Mutating a nanobody against molybdopterin synthase

The target is the large subunit of molybdopterin synthase from Clostridiales Family XVII. Incertae Sedis.

Target sequence: MKRYALVREPIRVEACLEDIQDPACGGQALFLGTVRNEFEGRPTRGLFYDAYPALAEKELARIGAELEAEFGVRNWVLVHRVGELAVGEVSVVVAVSAPHREAAFAACRAGIDRIKARVPIWKKELWADGGARWHDEPPAR

Starting nanobody, numbered sequentially rather than by an antibody scheme: QLQLVESGGGLVQAGGSMRLSCAASRNIEYILVGWHRQAPGKQRELVAKIYDTVTDYADSVKGRFTISRDNTKNTVYLQMNSLKVEDTAVYYCAAQPPLSSQTYWGQGTQVTVSS

This is the structural model for those sequences.
């Protein structure tokens, strides 16, 4: 399967793995981005992700097409969550399958690198003490 | 890292026009870029932002200010028309790459509007 999405609900990681199953593929790779409990030494309670949804989905689709053309992956899933996420929650899934492992690893790495470089999604730390937030950040809403 | 250098500030009479420029050290195609300002004794506030062709403005400048970008020059512009004394501030260029908490700031350029 070839799928991309922005979602507000928890990402169903097992469904992403099911979507890349293919008898012709002996290599699968999965990347999970998860929310950490700190940023630059300061404790956090979570992250907020905002996006330009239509532009973000268009760019995810473009990245998926690039992974096919450049690495020959047969299946790919690119899912990013938006809104407020707690520590430990999955923010992004990149799942790919290919005939052999080298292509699967290369495509998975390229997928996440390109998402982080090009997709119009931004994040802001939610500090554990509830201190200053994003007063000097662009309005996201 | 991303470096930003503002130019174009100065003294202008009320009702006048001025254009600010912000030169980036790298390609800004995928970067959210904007202008903020800080008047004496006040908090820094967003003036305008642009991503791709999508723009947003503070209510206080709508219809008077226009943000634009030239990706081939890695430059963002703020055209300011019908300037008011209340627009007097240091104007800062800001850039935020995707999936980054880091905002990059220029050193600012002074805009002074005299009555």
């Amino acid at each position: 399967m070839k799928r991309y999405a922005l979602v507000r609900e928890p990402i169903r990681v097992e469904a992403c793995l099911e979507d890349i199953q293919d008898p012709a593929c002996g290599g699968q790779a999965l990347f999970l981005g998860t929310v950490r409990n700190e940023f630059e030494g300061r404790p956090t309670r979570g992250l907020f992700y905002d996006a330009y949804p239509a532009l973000a989905e268009k760019e995810l689709a473009r990245i998926g097409a690039e992974l096919e053309a450049e690495f020959g992956v047969r299946n790919w899933v690119l899912v990013h969550r938006v809104g407020e996420l707690a520590v430990g929650e999955v923010s992004v899934v990149v799942a790919v399958s290919a005939p052999h492992r080298e292509a699967a690893f290369a495509a998975c790495r390229a997928g996440i690198d390109r998402i982080k470089a090009r997709v119009p999604i931004w994040k802001k730390e939610l500090w554990a003490d509830g201190g200053a937030r994003w007063h000097d950040e662009p309005p996201a809403r | 890292q991303l470096q930003l250098v503002e130019s174009g500030g100065g003294l202008v009479q009320a009702g006048g026009s001025m254009r600010l420029s912000c030169a980036a050290s790298r390609n800004i195609e995928y970067i959210l870029v904007g202008w903020h300002r800080q008047a004496p004794g006040k908090q820094r506030e967003l003036v305008a932002k642009i991503y791709d062709t999508v723009t947003d403005y503070a209510d206080s400048v709508k219809g008077r200010f226009t943000i634009s970008r030239d990706n081939t020059k890695n430059t963002v512009y703020l055209q300011m028309n019908s300037l008011k004394v209340e627009d007097t501030a240091v104007y800062y260029c800001a850039a935020q790459p995707p999936l980054s908490s880091q905002t990059y700031w220029g050193q600012g350029t002074q805009v002074t509007v005299s009555s």

All structures and binding outcomes here are computational predictions, and none has been measured.

1. What do Y30D in CDR1 and P98W in CDR3 do to the starting nanobody? Computed binding drops sharply. In the parent, Tyr30 lies against the target's Arg118, and Pro98 against its Ala117, Arg118 and Val119. The mutant cannot be placed reliably, so its contacts are unknown. Losing an aromatic ring or replacing a compact, rigid proline with bulky tryptophan could each be responsible.

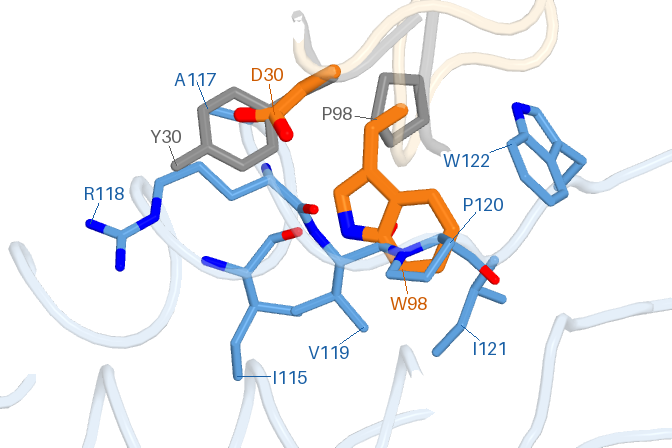
P98W and Y30D overlaid on the parent's pose, with old side chains gray, new ones orange and target residues, including Ala117, Arg118 and Val119, blue. Dashes in these pictures mark polar contacts in a single prediction; some don't hold up in repeat predictions, and the text doesn't count them.

2. How does the starting design take K49I in CDR2 with S101L in CDR3? Its computed binding goes far down. Lys49 only grazes the target's Tyr52, while Ser101 touches target Phe39 and hydrogen-bonds to Glu125. Leucine has no hydroxyl for that bond, a possible cause, though the mutant yields no dependable pose to check.

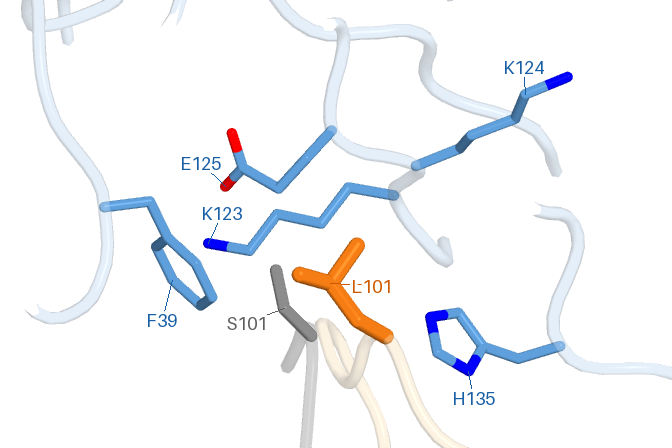
S101L beside target Phe39 and Glu125.

3. What about Y30L in CDR1 and Q96F in CDR3? There is a large fall in computed binding. The parent's Tyr30 meets target Arg118, and its Gln96 rests on target Trp122, with a backbone hydrogen bond too. The mutant's position is uncertain, so contacts cannot show which hydrophobic replacement fits poorly.

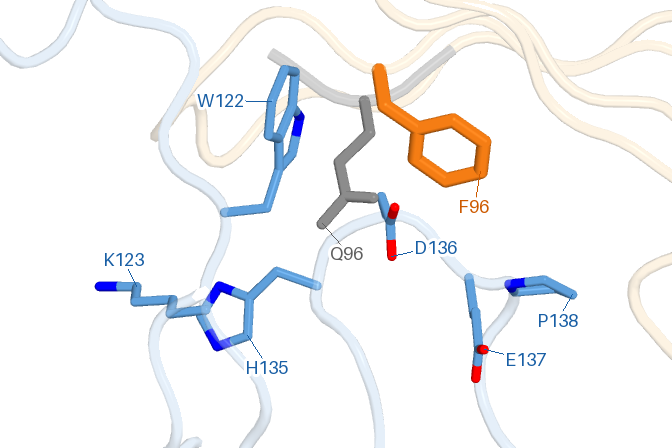
Q96F near target Trp122 and His135.

4. What happens with P98E and L99Q, neighbors in CDR3? Computed binding goes down steeply, and no trustworthy pose emerges. In the parent, Leu99 sits in a pocket formed by the target's Tyr49, His80, Ile115, Lys116 and Ile121, with Pro98 packed alongside. Polar replacements probably suit this largely nonpolar patch badly, and removing proline may loosen the loop.

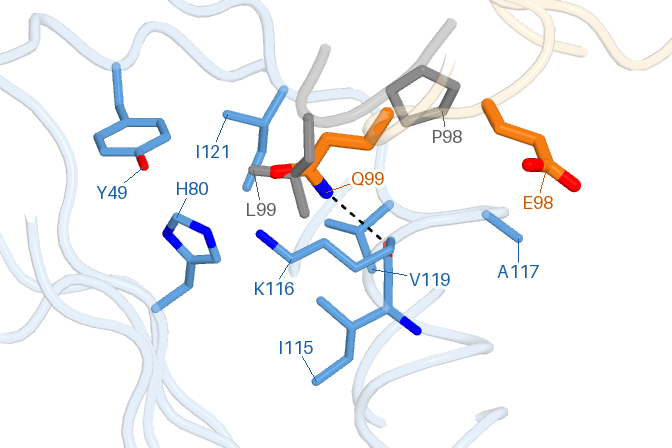
L99Q and P98E among target Tyr49, His80, Ala117 and Ile121.

5. How do Y51L in CDR2 and Q96L in CDR3 fare? They take computed binding far below that of the parent, still the starting design. Tyr51 spreads across the target's Tyr52, Leu55, Pro120 and Trp122, and Gln96 also leans on that tryptophan. The leucines may fit this surface less well, but the modelled complex is too uncertain to tell.

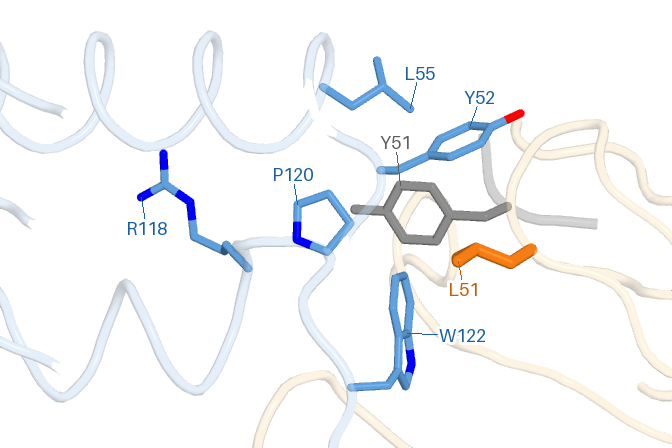
Y51L facing target Tyr52, Leu55, Pro120 and Trp122.

6. What comes of L99F and T103I, both in CDR3? Computed binding goes up, and this mutant becomes the parent. Phe99 keeps leucine's pocket contacts and its backbone hydrogen bond with target Ile121, and also reaches target Val119. Ile103 merely brushes target Asp136, as threonine does Glu137. Fuller pocket filling is a plausible reason, although the mutations are not separated. The gain comes despite Pro98 leaving target Arg118 and Ser101 leaving target Phe39.

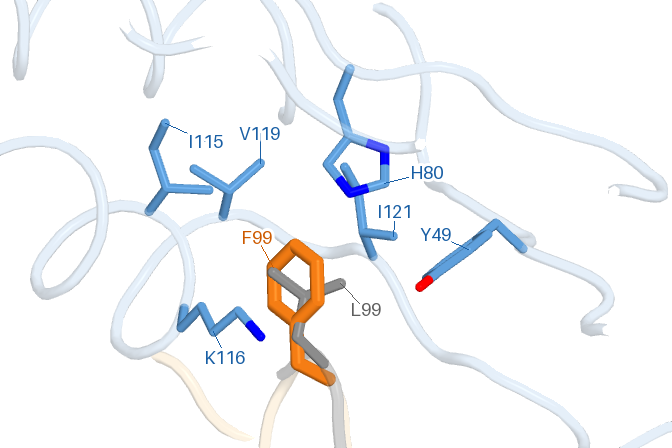
L99F among target Tyr49, His80, Ile115, Val119 and Ile121.

7. What do V33M in CDR1 and Q102Y in CDR3 bring? A rise in computed binding, so both are carried forward. Neither valine nor methionine at 33 holds a lasting contact with the target. Gln102 holds none either, but Tyr102 lies against the target's Phe39, Glu40, His135 and Pro138 and hydrogen-bonds to Glu40. Its ring and hydroxyl seem the likelier contributors, though Met33 could act indirectly.

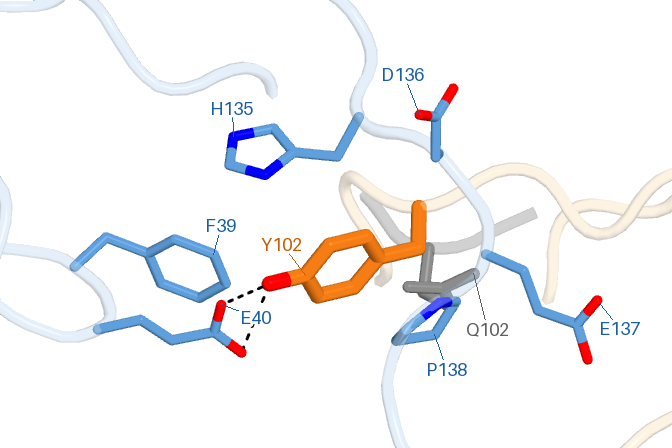
Q102Y with target Phe39, Glu40, His135 and Pro138.

8. How does this parent respond to Y30K in CDR1 and V54T in CDR2? With a steep drop in computed binding. Where Tyr30 packs against target Arg118, Lys30 brings positive charge near positive charge, suggesting repulsion. Thr54 retains valine's contact with target Tyr52. Elsewhere, Tyr51 loses a hydrogen bond to the backbone of target Arg118, and Pro98 parts from target Ala117.

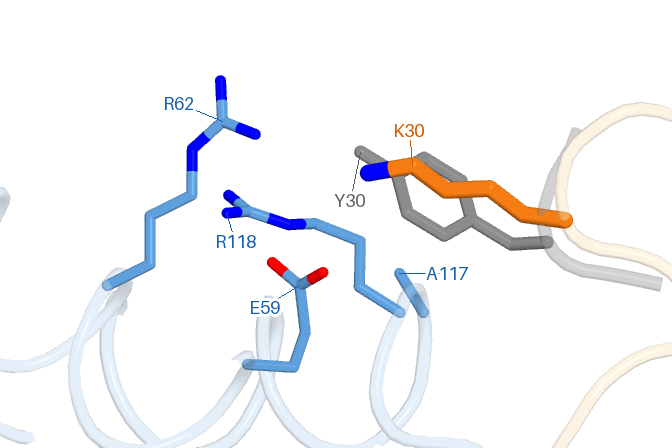
Y30K near target Ala117 and Arg118.

9. What if CDR3 takes P98M and I103Y? Computed binding goes down a long way. The parent's Pro98 sits against target Ala117 and Arg118, while Ile103 touches target Trp134 and pairs its backbone with that of Glu137. The mutant has no reliable pose, as with the earlier Pro98 replacements. Proline may hold the loop in shape, but a second mutation is present each time.

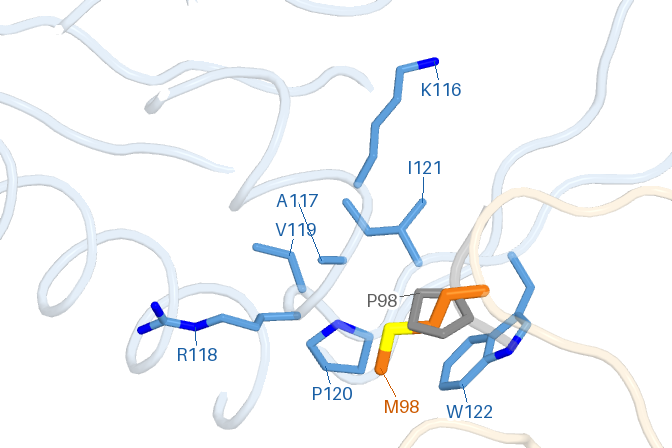
P98M beside target Ala117, Arg118 and Val119.

10. What is the effect of Q96V with the reversion F99L in CDR3? Computed binding goes down. Val96 keeps glutamine's contacts with target Trp122 but not Trp134, and Leu99 falls short of target His80, which phenylalanine touches. Pro97 also loses its backbone hydrogen bond to target Trp122. The smaller side chains may seat the loop less snugly.

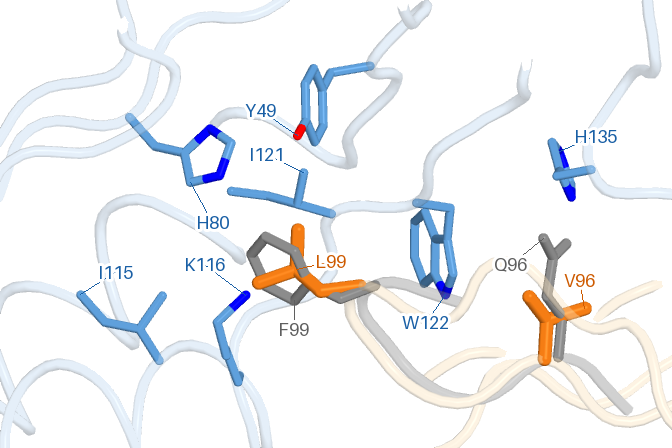
F99L and Q96V with target His80, Ile121 and Trp122.

11. What about T55I and D56E in CDR2? Computed binding rises, making this mutant the new parent. Position 55 has no persistent target contact before or after, and the longer Glu56 only skims target Tyr52. Elsewhere, Asp52 now meets target Leu55 and Tyr102 meets target Pro139. The mutated residues' own contacts do not explain the gain, which may reflect a shift in fit.

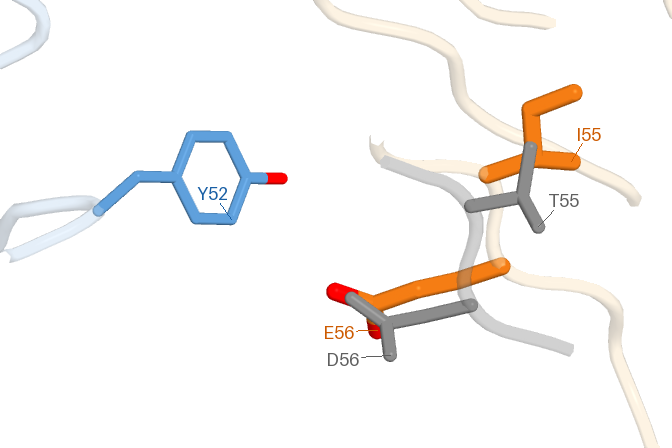
D56E and T55I near target Tyr52.

12. How do Y51M in CDR2 and P97V in CDR3 compare with that parent? Computed binding is about level, and the parent is kept. Met51 retains target Leu55, Pro120 and Trp122, but gives up Tyr52 and the hydrogen bond to Arg118. Val97 just grazes target Trp122, without proline's backbone bond. Nonpolar coverage may matter more at 51 than the hydroxyl does.

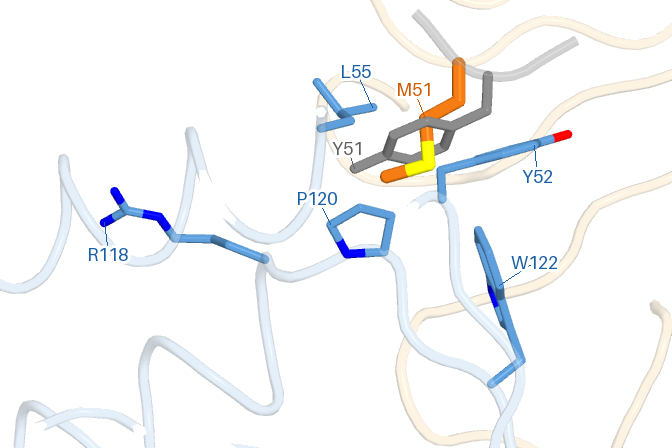
Y51M facing target Tyr52, Leu55, Pro120 and Trp122.

13. What follows from E56D in CDR2 and I103L in CDR3? Computed binding is essentially unchanged, and neither mutation is retained. Either acid at 56 only brushes target Tyr52. Ile103 rests on target Asp136 in this parent, whereas Leu103 forms a backbone hydrogen bond with target His135. Both swaps preserve side-chain character, which probably explains the tolerance.

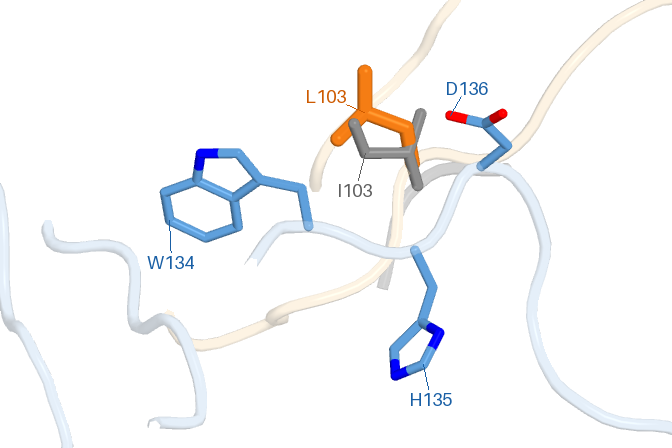
I103L alongside target Trp134, His135 and Asp136.

14. What do K49M in CDR2 and F99Q in CDR3 do? They send computed binding sharply down. Met49, like lysine, hardly meets target Tyr52. Gln99 keeps the backbone bond with target Ile121 and adds hydrogen bonds to target His80 and Lys123, yet of phenylalanine's packing partners only Lys116 remains. The new polar bonds apparently do not make up for lost nonpolar packing.

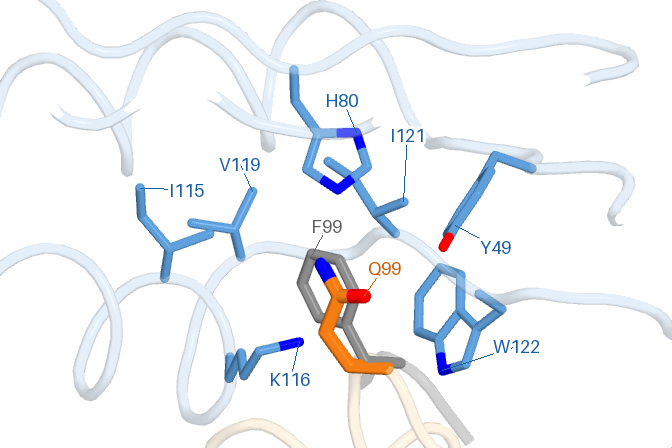
F99Q among target Tyr49, His80, Lys116 and Ile121.

15. What happens when F99L is paired with Y102E in CDR3? The fall in computed binding is large. Here Leu99 keeps all of phenylalanine's partners, but Glu102 trades tyrosine's contact with target Pro139 for a place near the negative Glu40. The nanobody's Arg44 also approaches target Arg141, and Pro97 loses its bond to target Trp122. Repulsion between like charges may contribute.

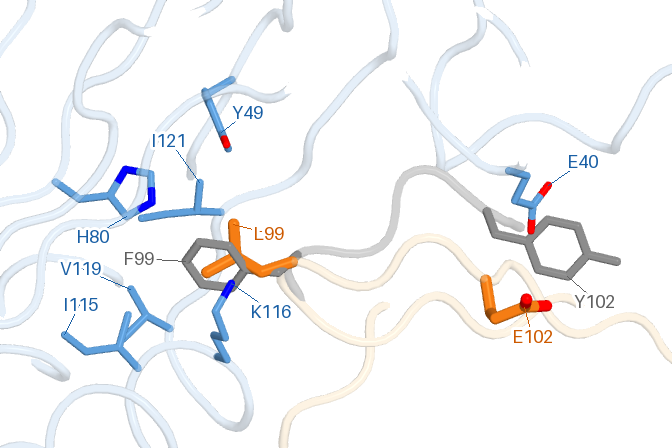
F99L and Y102E with target Glu40, Tyr49, His80 and Ile121.

16. How do Y30P in CDR1 and D52Y in CDR2 fare? Computed binding ends up far lower. Pro30 gives up tyrosine's contact with target Arg118 and scarcely reaches Ala117. The nanobody's new Tyr52 finds no stable partner, whereas its Asp52 touches target Leu55. New CDR3 contacts with target Val119 and Pro138 seem not to offset these losses.

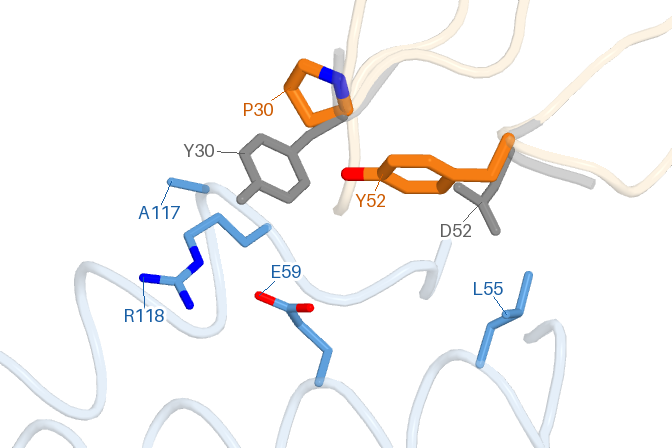
Y30P and D52Y near target Leu55, Ala117 and Arg118.

17. What if F99G accompanies Y102E in CDR3? Computed binding goes down. Gly99 preserves the backbone bond with target Ile121 but has no side chain for the pocket, and Glu102 again leaves target Pro139 to lie near Glu40. The drop is smaller than with leucine in mutant 15, which the contacts do not explain, so pocket filling cannot be the whole story.

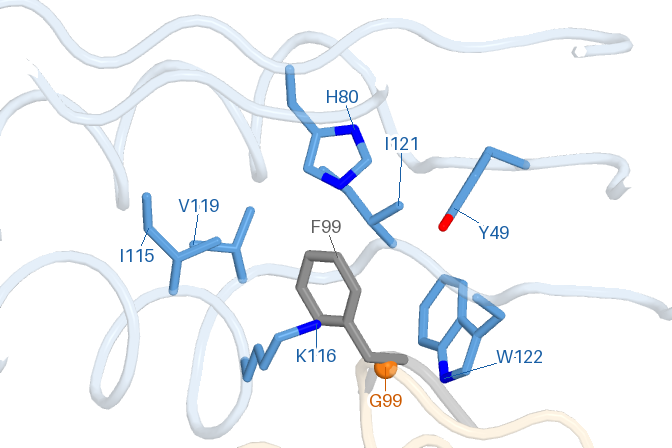
F99G among target Tyr49, His80, Ile115 and Ile121.

The best design overall is mutant 11, carrying V33M, T55I, D56E, L99F, Q102Y and T103I. Its computed binding is far above the starting nanobody's, and its interface is predicted with confidence.

Final sequence: QLQLVESGGGLVQAGGSMRLSCAASRNIEYILMGWHRQAPGKQRELVAKIYDTVIEYADSVKGRFTISRDNTKNTVYLQMNSLKVEDTAVYYCAAQPPFSSYIYWGQGTQVTVSS

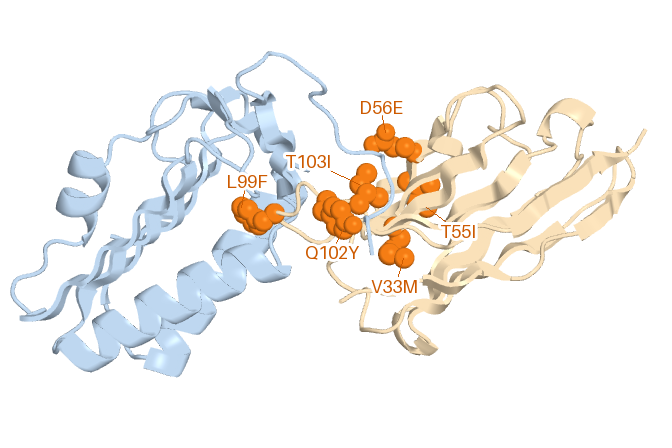
The final complex, with the target pale blue, the nanobody pale orange and side chains that differ from the start as orange spheres.

What does this target want from a binder? The predictions favor a CDR3 that pairs its backbone with target Ile121 and sets phenylalanine at 99 into the pocket by target Tyr49, His80 and Ile115. Around it, they favor Gln96 on target Trp122, a rigid Pro98, a Ser101 hydroxyl for target Glu125, and tyrosine at 102 near target Pro139. Outside CDR3, they favor tyrosine at 30 against target Arg118 and a broad nonpolar surface at 51 over target Leu55, Pro120 and Trp122, from tyrosine or possibly methionine. Conservative swaps at 56 and 103 appear tolerated.

The predictions disfavor glutamine at 99, replacing Tyr30 or Pro98, positive charge beside target Arg118 and negative charge beside target Glu40. Because every mutant carries two mutations, each of these single-position preferences is an inference.